The starting design was a 118-residue nanobody directed at RidA, an enamine deaminase from Albimonas.

Target sequence: MKRTPVNPLDWSAALPMSQGELIEGASRRLRIAGQGELWEDPDDPAGLGVGCPGDMARQLEAALSNVDAVLSAAGMARRHLVQVRLLTTDMRALLAEADAYAAWIAEAGVAPPLTLIGVAALVHPDLMVMVEAEAEA

Starting nanobody: QVQLVEYGGGSVQAGGYLRLSCVASGSISILDYMGWYRQAPGKERELVASISDEGKTYYADSVKGRFTISRDNAKNTVYLQMNSLKPEDTAVYYCAAVDLSGKPRRYWGQGTQVTVSS

Predicted starting complex, target first:
């Protein structure tokens, strides 16, 4: 697989991302559902528990760790990520933790396209962030 | 098995104060998060404040500057100092804790009534 960064505009030069990335010769694709600090909790109205209420840093760390776990289970690695989306109910809190994502992706030596999205709600009221991703090899 | 028991609820006039405490007992390592939720009649339960075992705090916007959460890890106890109380703060207050050692688990107290009259 060959990856070619495509950055014709100048607004994102300081960000840990490419605006686009041309992928050639990939034979495998993994789509990763939104990951968060979640577990099964039958006593919750949504059937879900959230581990770190109010703690954006810890929730982001757990979501990124879960992305790594899904990659590993598919025989892939973080360097195979080709797109990442961070969905949050609190954009200001997420931006305060932006260095955590930058460090996490830099460890893999890649800079896939990234979108940060503010949403009105996530699947559980205590959930502040989810990470959705795609990988190719 | 962790059990949470709330103390300190009651009735107070607007502008008053209350201090809630919640004691966790049972087979306890340090609980990763402790916090307070509240539920007013006809409304959904909402997170009021939380605190990590390292002391990191979160507050709902409606209580910032009036409420202070703290914890004593040696006693597995979380406190909520509630100042400048308003009638809108009237609710059942629930203690909650999260244990992330092993399989994650959340625990709830039975709740304590806080009533603020004008």
């Amino acid at each position: 697989m060959k990856r070619t960064p495509v950055n014709p505009l100048d607004w994102s030069a300081a960000l840990p991302m490419s605006q686009g990335e041309l992928i050639e010769g990939a034979s495998r694709r993994l789509r990763i559902a939104g990951q968060g600090e979640l577990w099964e909790d039958p006593d919750d109205p949504a059937g879900l528990g959230v581990g770190c209420p109010g703690d954006m840093a810890r929730q982001l760390e757990a979501a990124l760790s879960n992305v790594d776990a899904v990659l590993s289970a598919a025989g892939m690695a973080r360097r195979h990520l080709v797109q990442v989306r961070l969905l949050t109910t609190d954009m200001r809190a997420l931006l305060a933790e932006a260095d955590a994502y930058a460090a996490w992706i830099a460890e893999a030596g890649v800079a896939p396209p990234l979108t940060l999205i503010g949403v009105a709600a996530l699947v559980h009221p205590d959930l502040m962030v989810m990470v959705e991703a795609e990988a190719e090899a | 098995q962790v059990q949470l028991v709330e103390y300190g609820g009651g009735s107070v006039q607007a502008g008053g104060y209350l201090r809630l405490s919640c004691v966790a007992s049972g087979s306890i390592s340090i609980l990763d998060y402790m916090g307070w939720y509240r539920q007013a009649p006809g409304k959904e339960r909402e997170l009021v404040a939380s605190i990590s075992d390292e002391g990191k705090t979160y507050y709902a916007d409606s209580v910032k500057g009036r409420f202070t959460i703290s914890r004593d890890n040696a006693k597995n106890t979380v406190y909520l100092q509630m100042n400048s109380l308003k009638p809108e703060d009237t609710a059942v207050y629930y203690c909650a804790a999260v244990d992330l050692s092993g399989k994650p688990r959340r625990y709830w107290g039975q709740g304590t009534q806080v009533t603020v009259s004008s």

Residues are numbered sequentially along each chain, not by an antibody scheme. All structures were modelled, and every statement about binding rests on a computed assessment of the interface rather than a measurement.

The nanobody sat mainly on target loops. Its CDR1 residue Tyr33 lay against the target's Cys52, Pro53 and Asp55, hydrogen bonding to the aspartate. From CDR2, Ser50 hydrogen bonded to the Pro53 backbone, Lys56 formed a salt bridge with Asp55, and Tyr58 rested on Gly54. In CDR3, Val98 touched the target's Gly51 and Pro104 its Trp39, while Arg106 bonded to the Val50 backbone and paired with Asp126. The framework contributed Leu47, against Pro53, and Tyr37, hydrogen bonded to Asp126.

Each mutant was made from, and compared with, the incumbent, meaning the best design so far.

## Mutant 1: Y58D

Aspartate replaced the CDR2 tyrosine that rested on the target's Gly54. The calculation strongly disfavored this mutant and gave it no reliable pose. The edit removed a ring and put a negative charge near the target's Asp55, so lost packing and repulsion were both plausible causes.

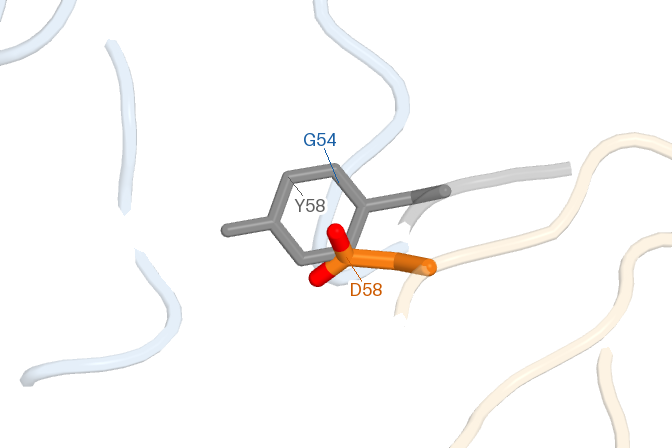
Y58D beside the target's Gly54, with the old side chain gray, the new one orange and target residues blue. Dashes in these pictures mark polar contacts in a single prediction; the discussion ignores those that don't recur across predictions.

## Mutant 2: R105G

The binder's Arg105, in CDR3, only grazed the target's Trp39 before it was changed to glycine. Predicted binding was much weaker, and no convincing complex emerged. So slight a contact did not explain the loss, though glycine may have made the loop too flexible.

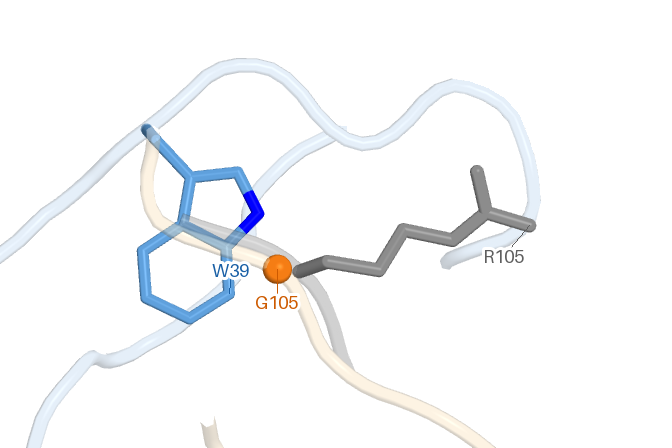
R105G near the target's Trp39.

## Mutant 3: Y33L

Leucine took the place of Tyr33, which touched the target's Cys52, Pro53 and Asp55 and hydrogen bonded to the last. The result was a far poorer predicted binder that could not be placed with confidence. Leucine was hydrophobic but probably could not stand in for a flat ring tipped with a hydroxyl.

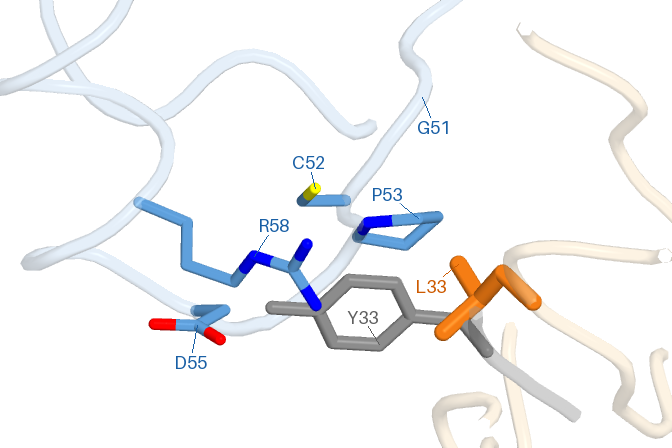
Y33L with the target's Gly51, Cys52, Pro53, Asp55 and Arg58.

## Mutant 4: Y33W

The same tyrosine, with its packing and its bond to Asp55, became tryptophan. The modelled interface deteriorated. The indole still lay on the target's Cys52 and Pro53 and gained a hydrogen bond to the Pro53 backbone, but it lost Asp55. An aromatic ring apparently preserved the pose without fully replacing tyrosine's reach to the aspartate.

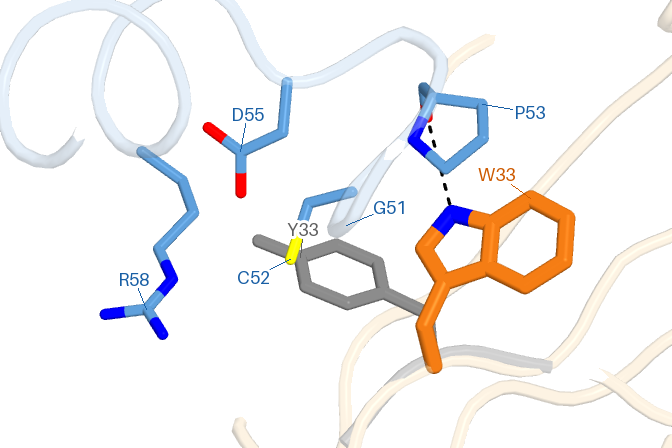
Y33W with the target's Gly51, Cys52, Pro53, Asp55 and Arg58.

## Mutant 5: Y58N and L100R

Two edits came together: asparagine for Tyr58, which lay on the target's Gly54, and arginine for CDR3's Leu100, which brushed the target's Glu37, Trp39, Gly51 and Cys52. The pair was favored by the calculation and became the incumbent.

Asn58 kept the Gly54 contact, while Arg100 sat near the target's like-charged Arg58. That target arginine also gained a salt bridge with the binder's Asp32 and packing from Tyr33. These contacts may have supplied the gain, but neither edit could be credited alone.

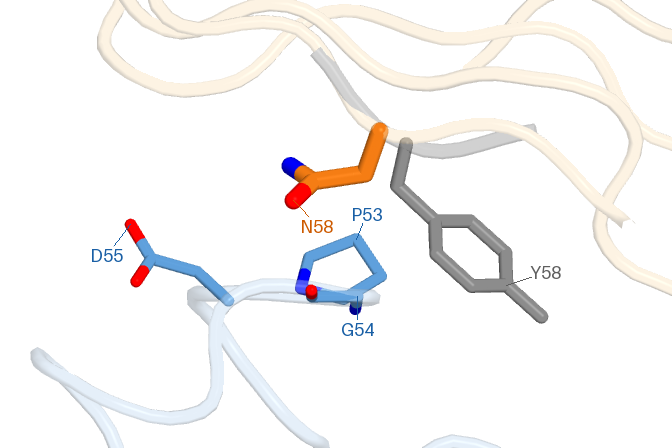
Y58N, one of the two edits, with the target's Pro53, Gly54 and Asp55.

## Mutant 6: N58F

The binder's Asn58, touching the target's Gly54, was changed to phenylalanine. Predicted binding was stronger, and the edit was carried forward. Phe58 covered both Gly54 and Asp55. Glycine leaves the backbone exposed, which likely suited a broad, uncharged ring.

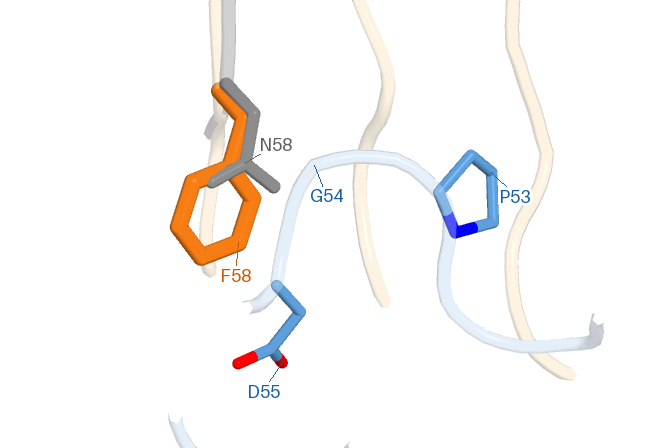
N58F with the target's Pro53, Gly54 and Asp55.

## Mutant 7: R100A and P104W

In the incumbent, Arg100 formed a salt bridge with the target's Glu37 while remaining near its Arg58, and Pro104 met Trp39 through packing and a backbone hydrogen bond. They became alanine and tryptophan, respectively. This was a poorer predicted binder.

Ala100 made no lasting contact, and Trp104 lay against Trp39 and Gly51. Packing was also lost between the binder's Ser50 and Pro53, Lys56 and Asp55, and Val98 and Trp39. The bulky indole may have shifted the fit, but its effect could not be separated from alanine's.

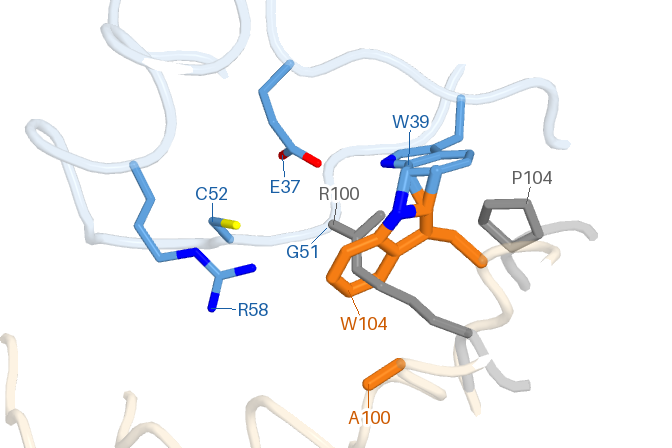
P104W and R100A with the target's Glu37, Trp39, Gly51, Cys52 and Arg58.

## Mutant 8: Y33L

Leucine was tried again at Tyr33, which now touched the target's Gly51 and Arg58 as well as Cys52, Pro53 and Asp55. The modelled interface deteriorated sharply, leaving no trustworthy pose. The edits adopted elsewhere had evidently not relieved the dependence on this tyrosine.

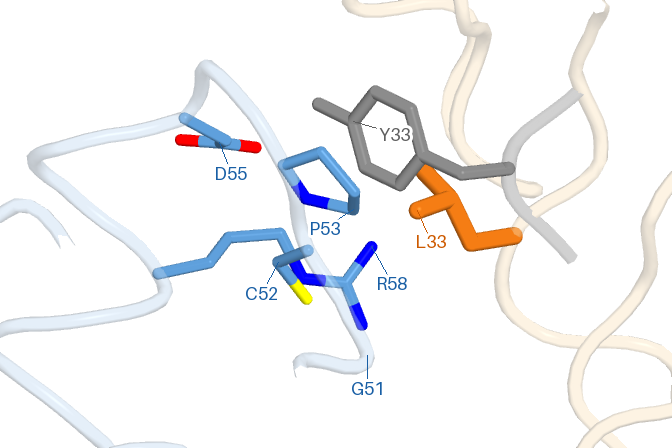
Y33L among the target's Gly51, Cys52, Pro53, Asp55 and Arg58.

## Mutant 9: P104Y

Tyrosine replaced the binder's Pro104, whose only target partner was Trp39. The modelled interface improved, making this mutant the incumbent.

Tyr104 spread across Trp39, Asp41, Gly49 and Val50 and hydrogen bonded to the Val50 backbone, while Arg100 gained packing on Trp39. This wider coverage seemingly outweighed the loss of three binder-to-target links: Asp32 to Arg58, Val98 to Trp39, and Arg106 to the Val50 backbone.

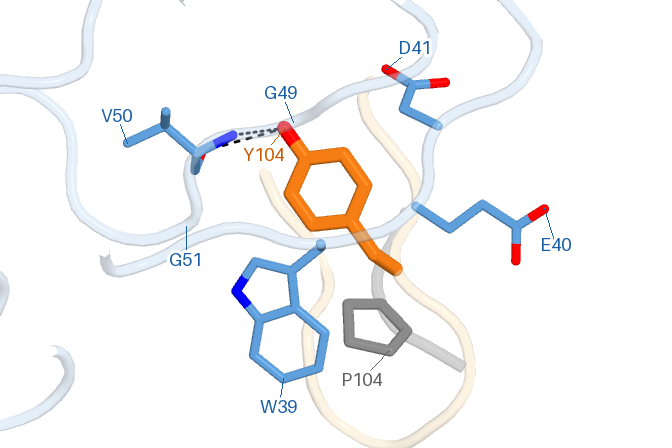
P104Y with the target's Trp39, Glu40, Asp41, Gly49, Val50 and Gly51.

## Mutant 10: R100S

The binder's Arg100 paired with the target's Glu37, leaned on Trp39 and Gly51, and lay close to Arg58. With serine in its place, predicted binding was essentially unchanged, so the incumbent stayed. Ser100 touched only Trp39, and Val98 picked up the target's Pro53. Losing the salt bridge may have been offset by relief of the repulsion from Arg58.

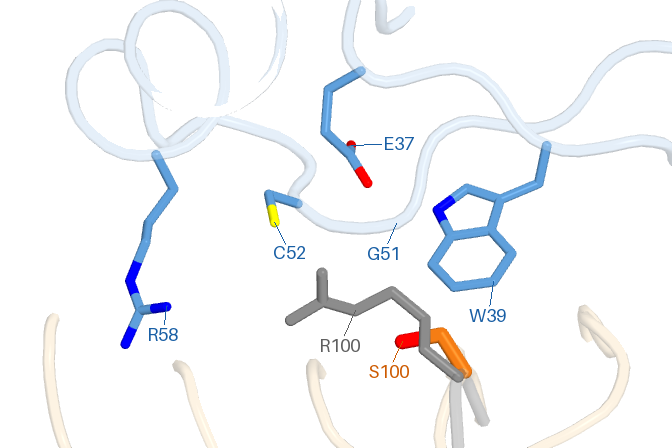
R100S with the target's Glu37, Trp39, Gly51, Cys52 and Arg58.

## Mutant 11: Y104R

Arginine replaced Tyr104, which spanned the target's Trp39, Asp41, Gly49 and Val50. The calculation disfavored it. Arg104 reached only Trp39, and although Arg106 regained the Val50 backbone, Arg100 lost Glu37 and Trp39. Despite the nearby acidic residues, this patch appeared to suit tyrosine's ring better than a flexible cation.

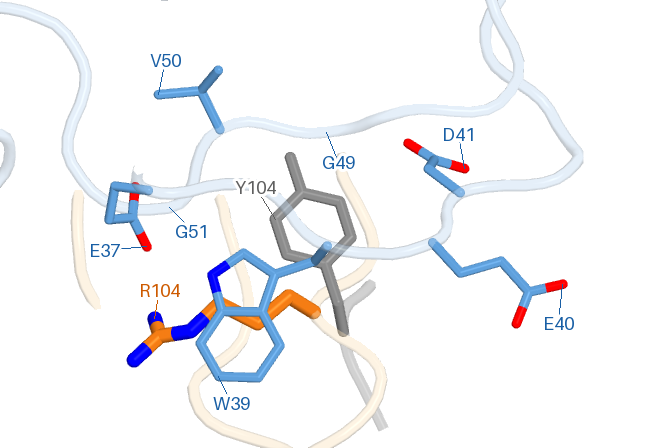
Y104R with the target's Glu37, Trp39, Glu40, Asp41, Gly49, Val50 and Gly51.

## Mutant 12: I30P

Ile30, a CDR1 residue with no persistent target contact, became proline. The calculation showed no real preference, and the incumbent was retained. Pro30 also stayed clear of the target, and the loop presumably tolerated its rigidity.

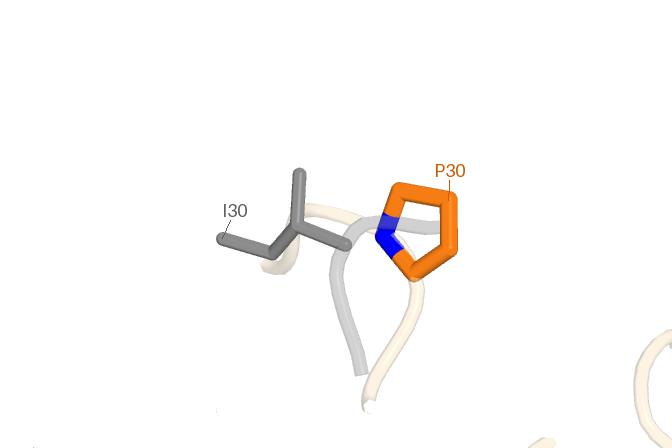
I30P, with no target residue close enough to be drawn.

## Mutant 13: R100Q and Y104E

Glutamine replaced Arg100, the partner of the target's Glu37, Trp39 and Gly51, and glutamate replaced Tyr104, which covered Trp39, Asp41, Gly49 and Val50. Predicted binding was far weaker, with no dependable pose. Since serine had been tolerated at 100, the likelier cause was trading a ring for an acid near Asp41, though neither edit was tested alone.

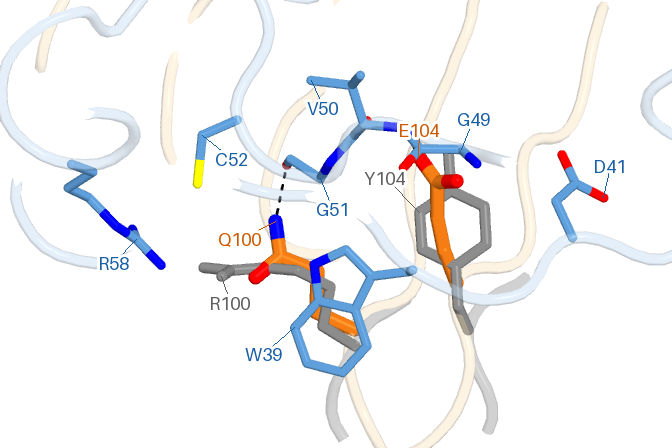
Y104E and R100Q with the target's Trp39, Asp41, Gly49, Val50, Gly51, Cys52 and Arg58.

## Mutant 14: F58D

The binder's Phe58, lying over the target's Gly54 and Asp55, was changed to aspartate. The mutant was heavily disfavored by the calculation and found no settled placement. Because the similarly sized asparagine had held a pose here, charge repulsion from Asp55 seemed a better explanation than size alone.

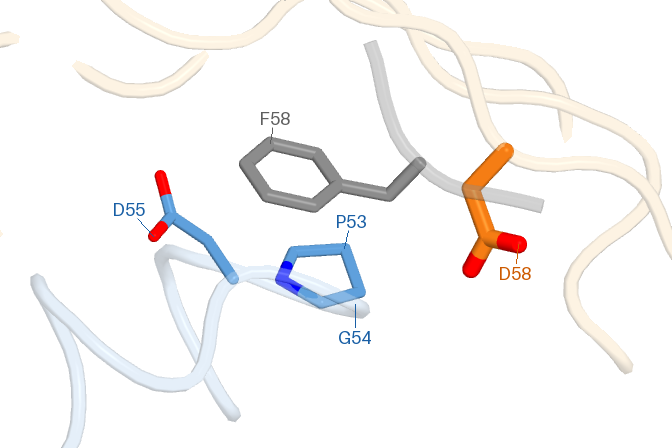
F58D with the target's Pro53, Gly54 and Asp55.

## Mutant 15: Y33V

Valine replaced Tyr33, which still lay on the target's Cys52, Pro53 and Asp55 and hydrogen bonded to the aspartate. A much poorer predicted binder resulted, lacking a credible pose. Like leucine, valine offered neither ring nor hydroxyl, which probably accounted for the loss.

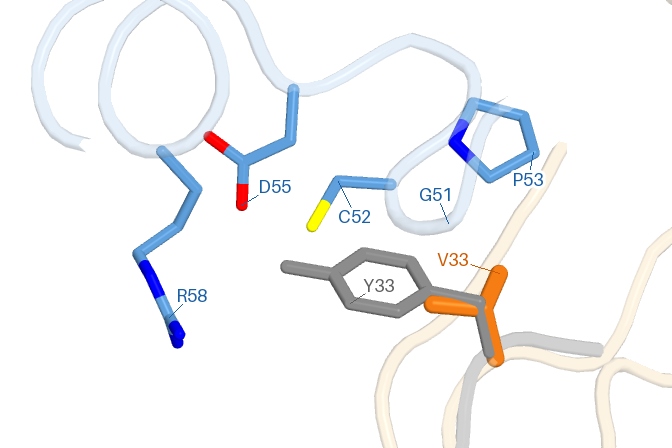
Y33V laid onto the incumbent's pose, with the target's Gly51, Cys52, Pro53, Asp55 and Arg58.

## The design and its target

The best design was mutant 9, which differed from the start by Y58F, L100R and P104Y. It was a far better predicted binder than the starting nanobody, with a confidently modelled interface.

Its sequence was: QVQLVEYGGGSVQAGGYLRLSCVASGSISILDYMGWYRQAPGKERELVASISDEGKTFYADSVKGRFTISRDNAKNTVYLQMNSLKPEDTAVYYCAAVDRSGKYRRYWGQGTQVTVSS

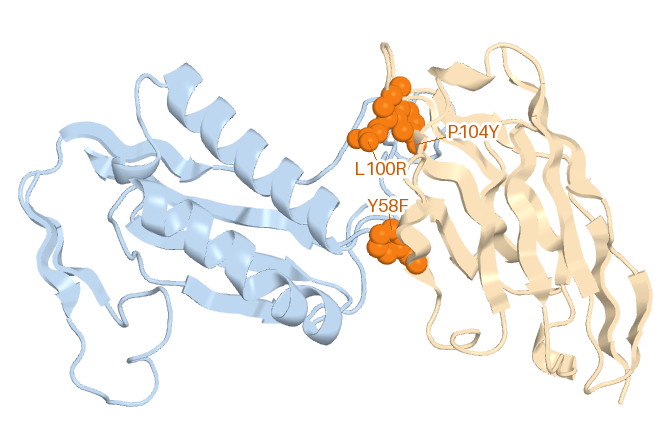
The whole final complex, with the target pale blue, the binder pale orange and the side chains that differ from the start as orange spheres.

The predictions favored aromatic side chains laid along the target's loop from Gly49 to Asp55. At binder position 33 they preferred tyrosine, covering Cys52 and Pro53 and bonding to Asp55. At 58 they favored an uncharged residue over Gly54, with phenylalanine ahead of asparagine. At 104 they favored tyrosine, linking Trp39 to the Val50 backbone. The binder's Tyr37 and Arg106 held Asp126, Leu47 and Ser50 held Pro53, and Val98 held Gly51, although none of these was varied. There was more latitude at 100, where serine matched arginine, and at 30, which accepted proline.

The predictions argued against aliphatic residues or, less severely, tryptophan at 33, and against aspartate at 58, arginine at 104 and glycine at 105. Tryptophan and glutamate at 104 were also suspect, though each was tried only alongside another edit. On this largely acidic surface, the models mainly rewarded well-fitted rings, and acids were best kept away from the target's Asp55 and probably its Asp41.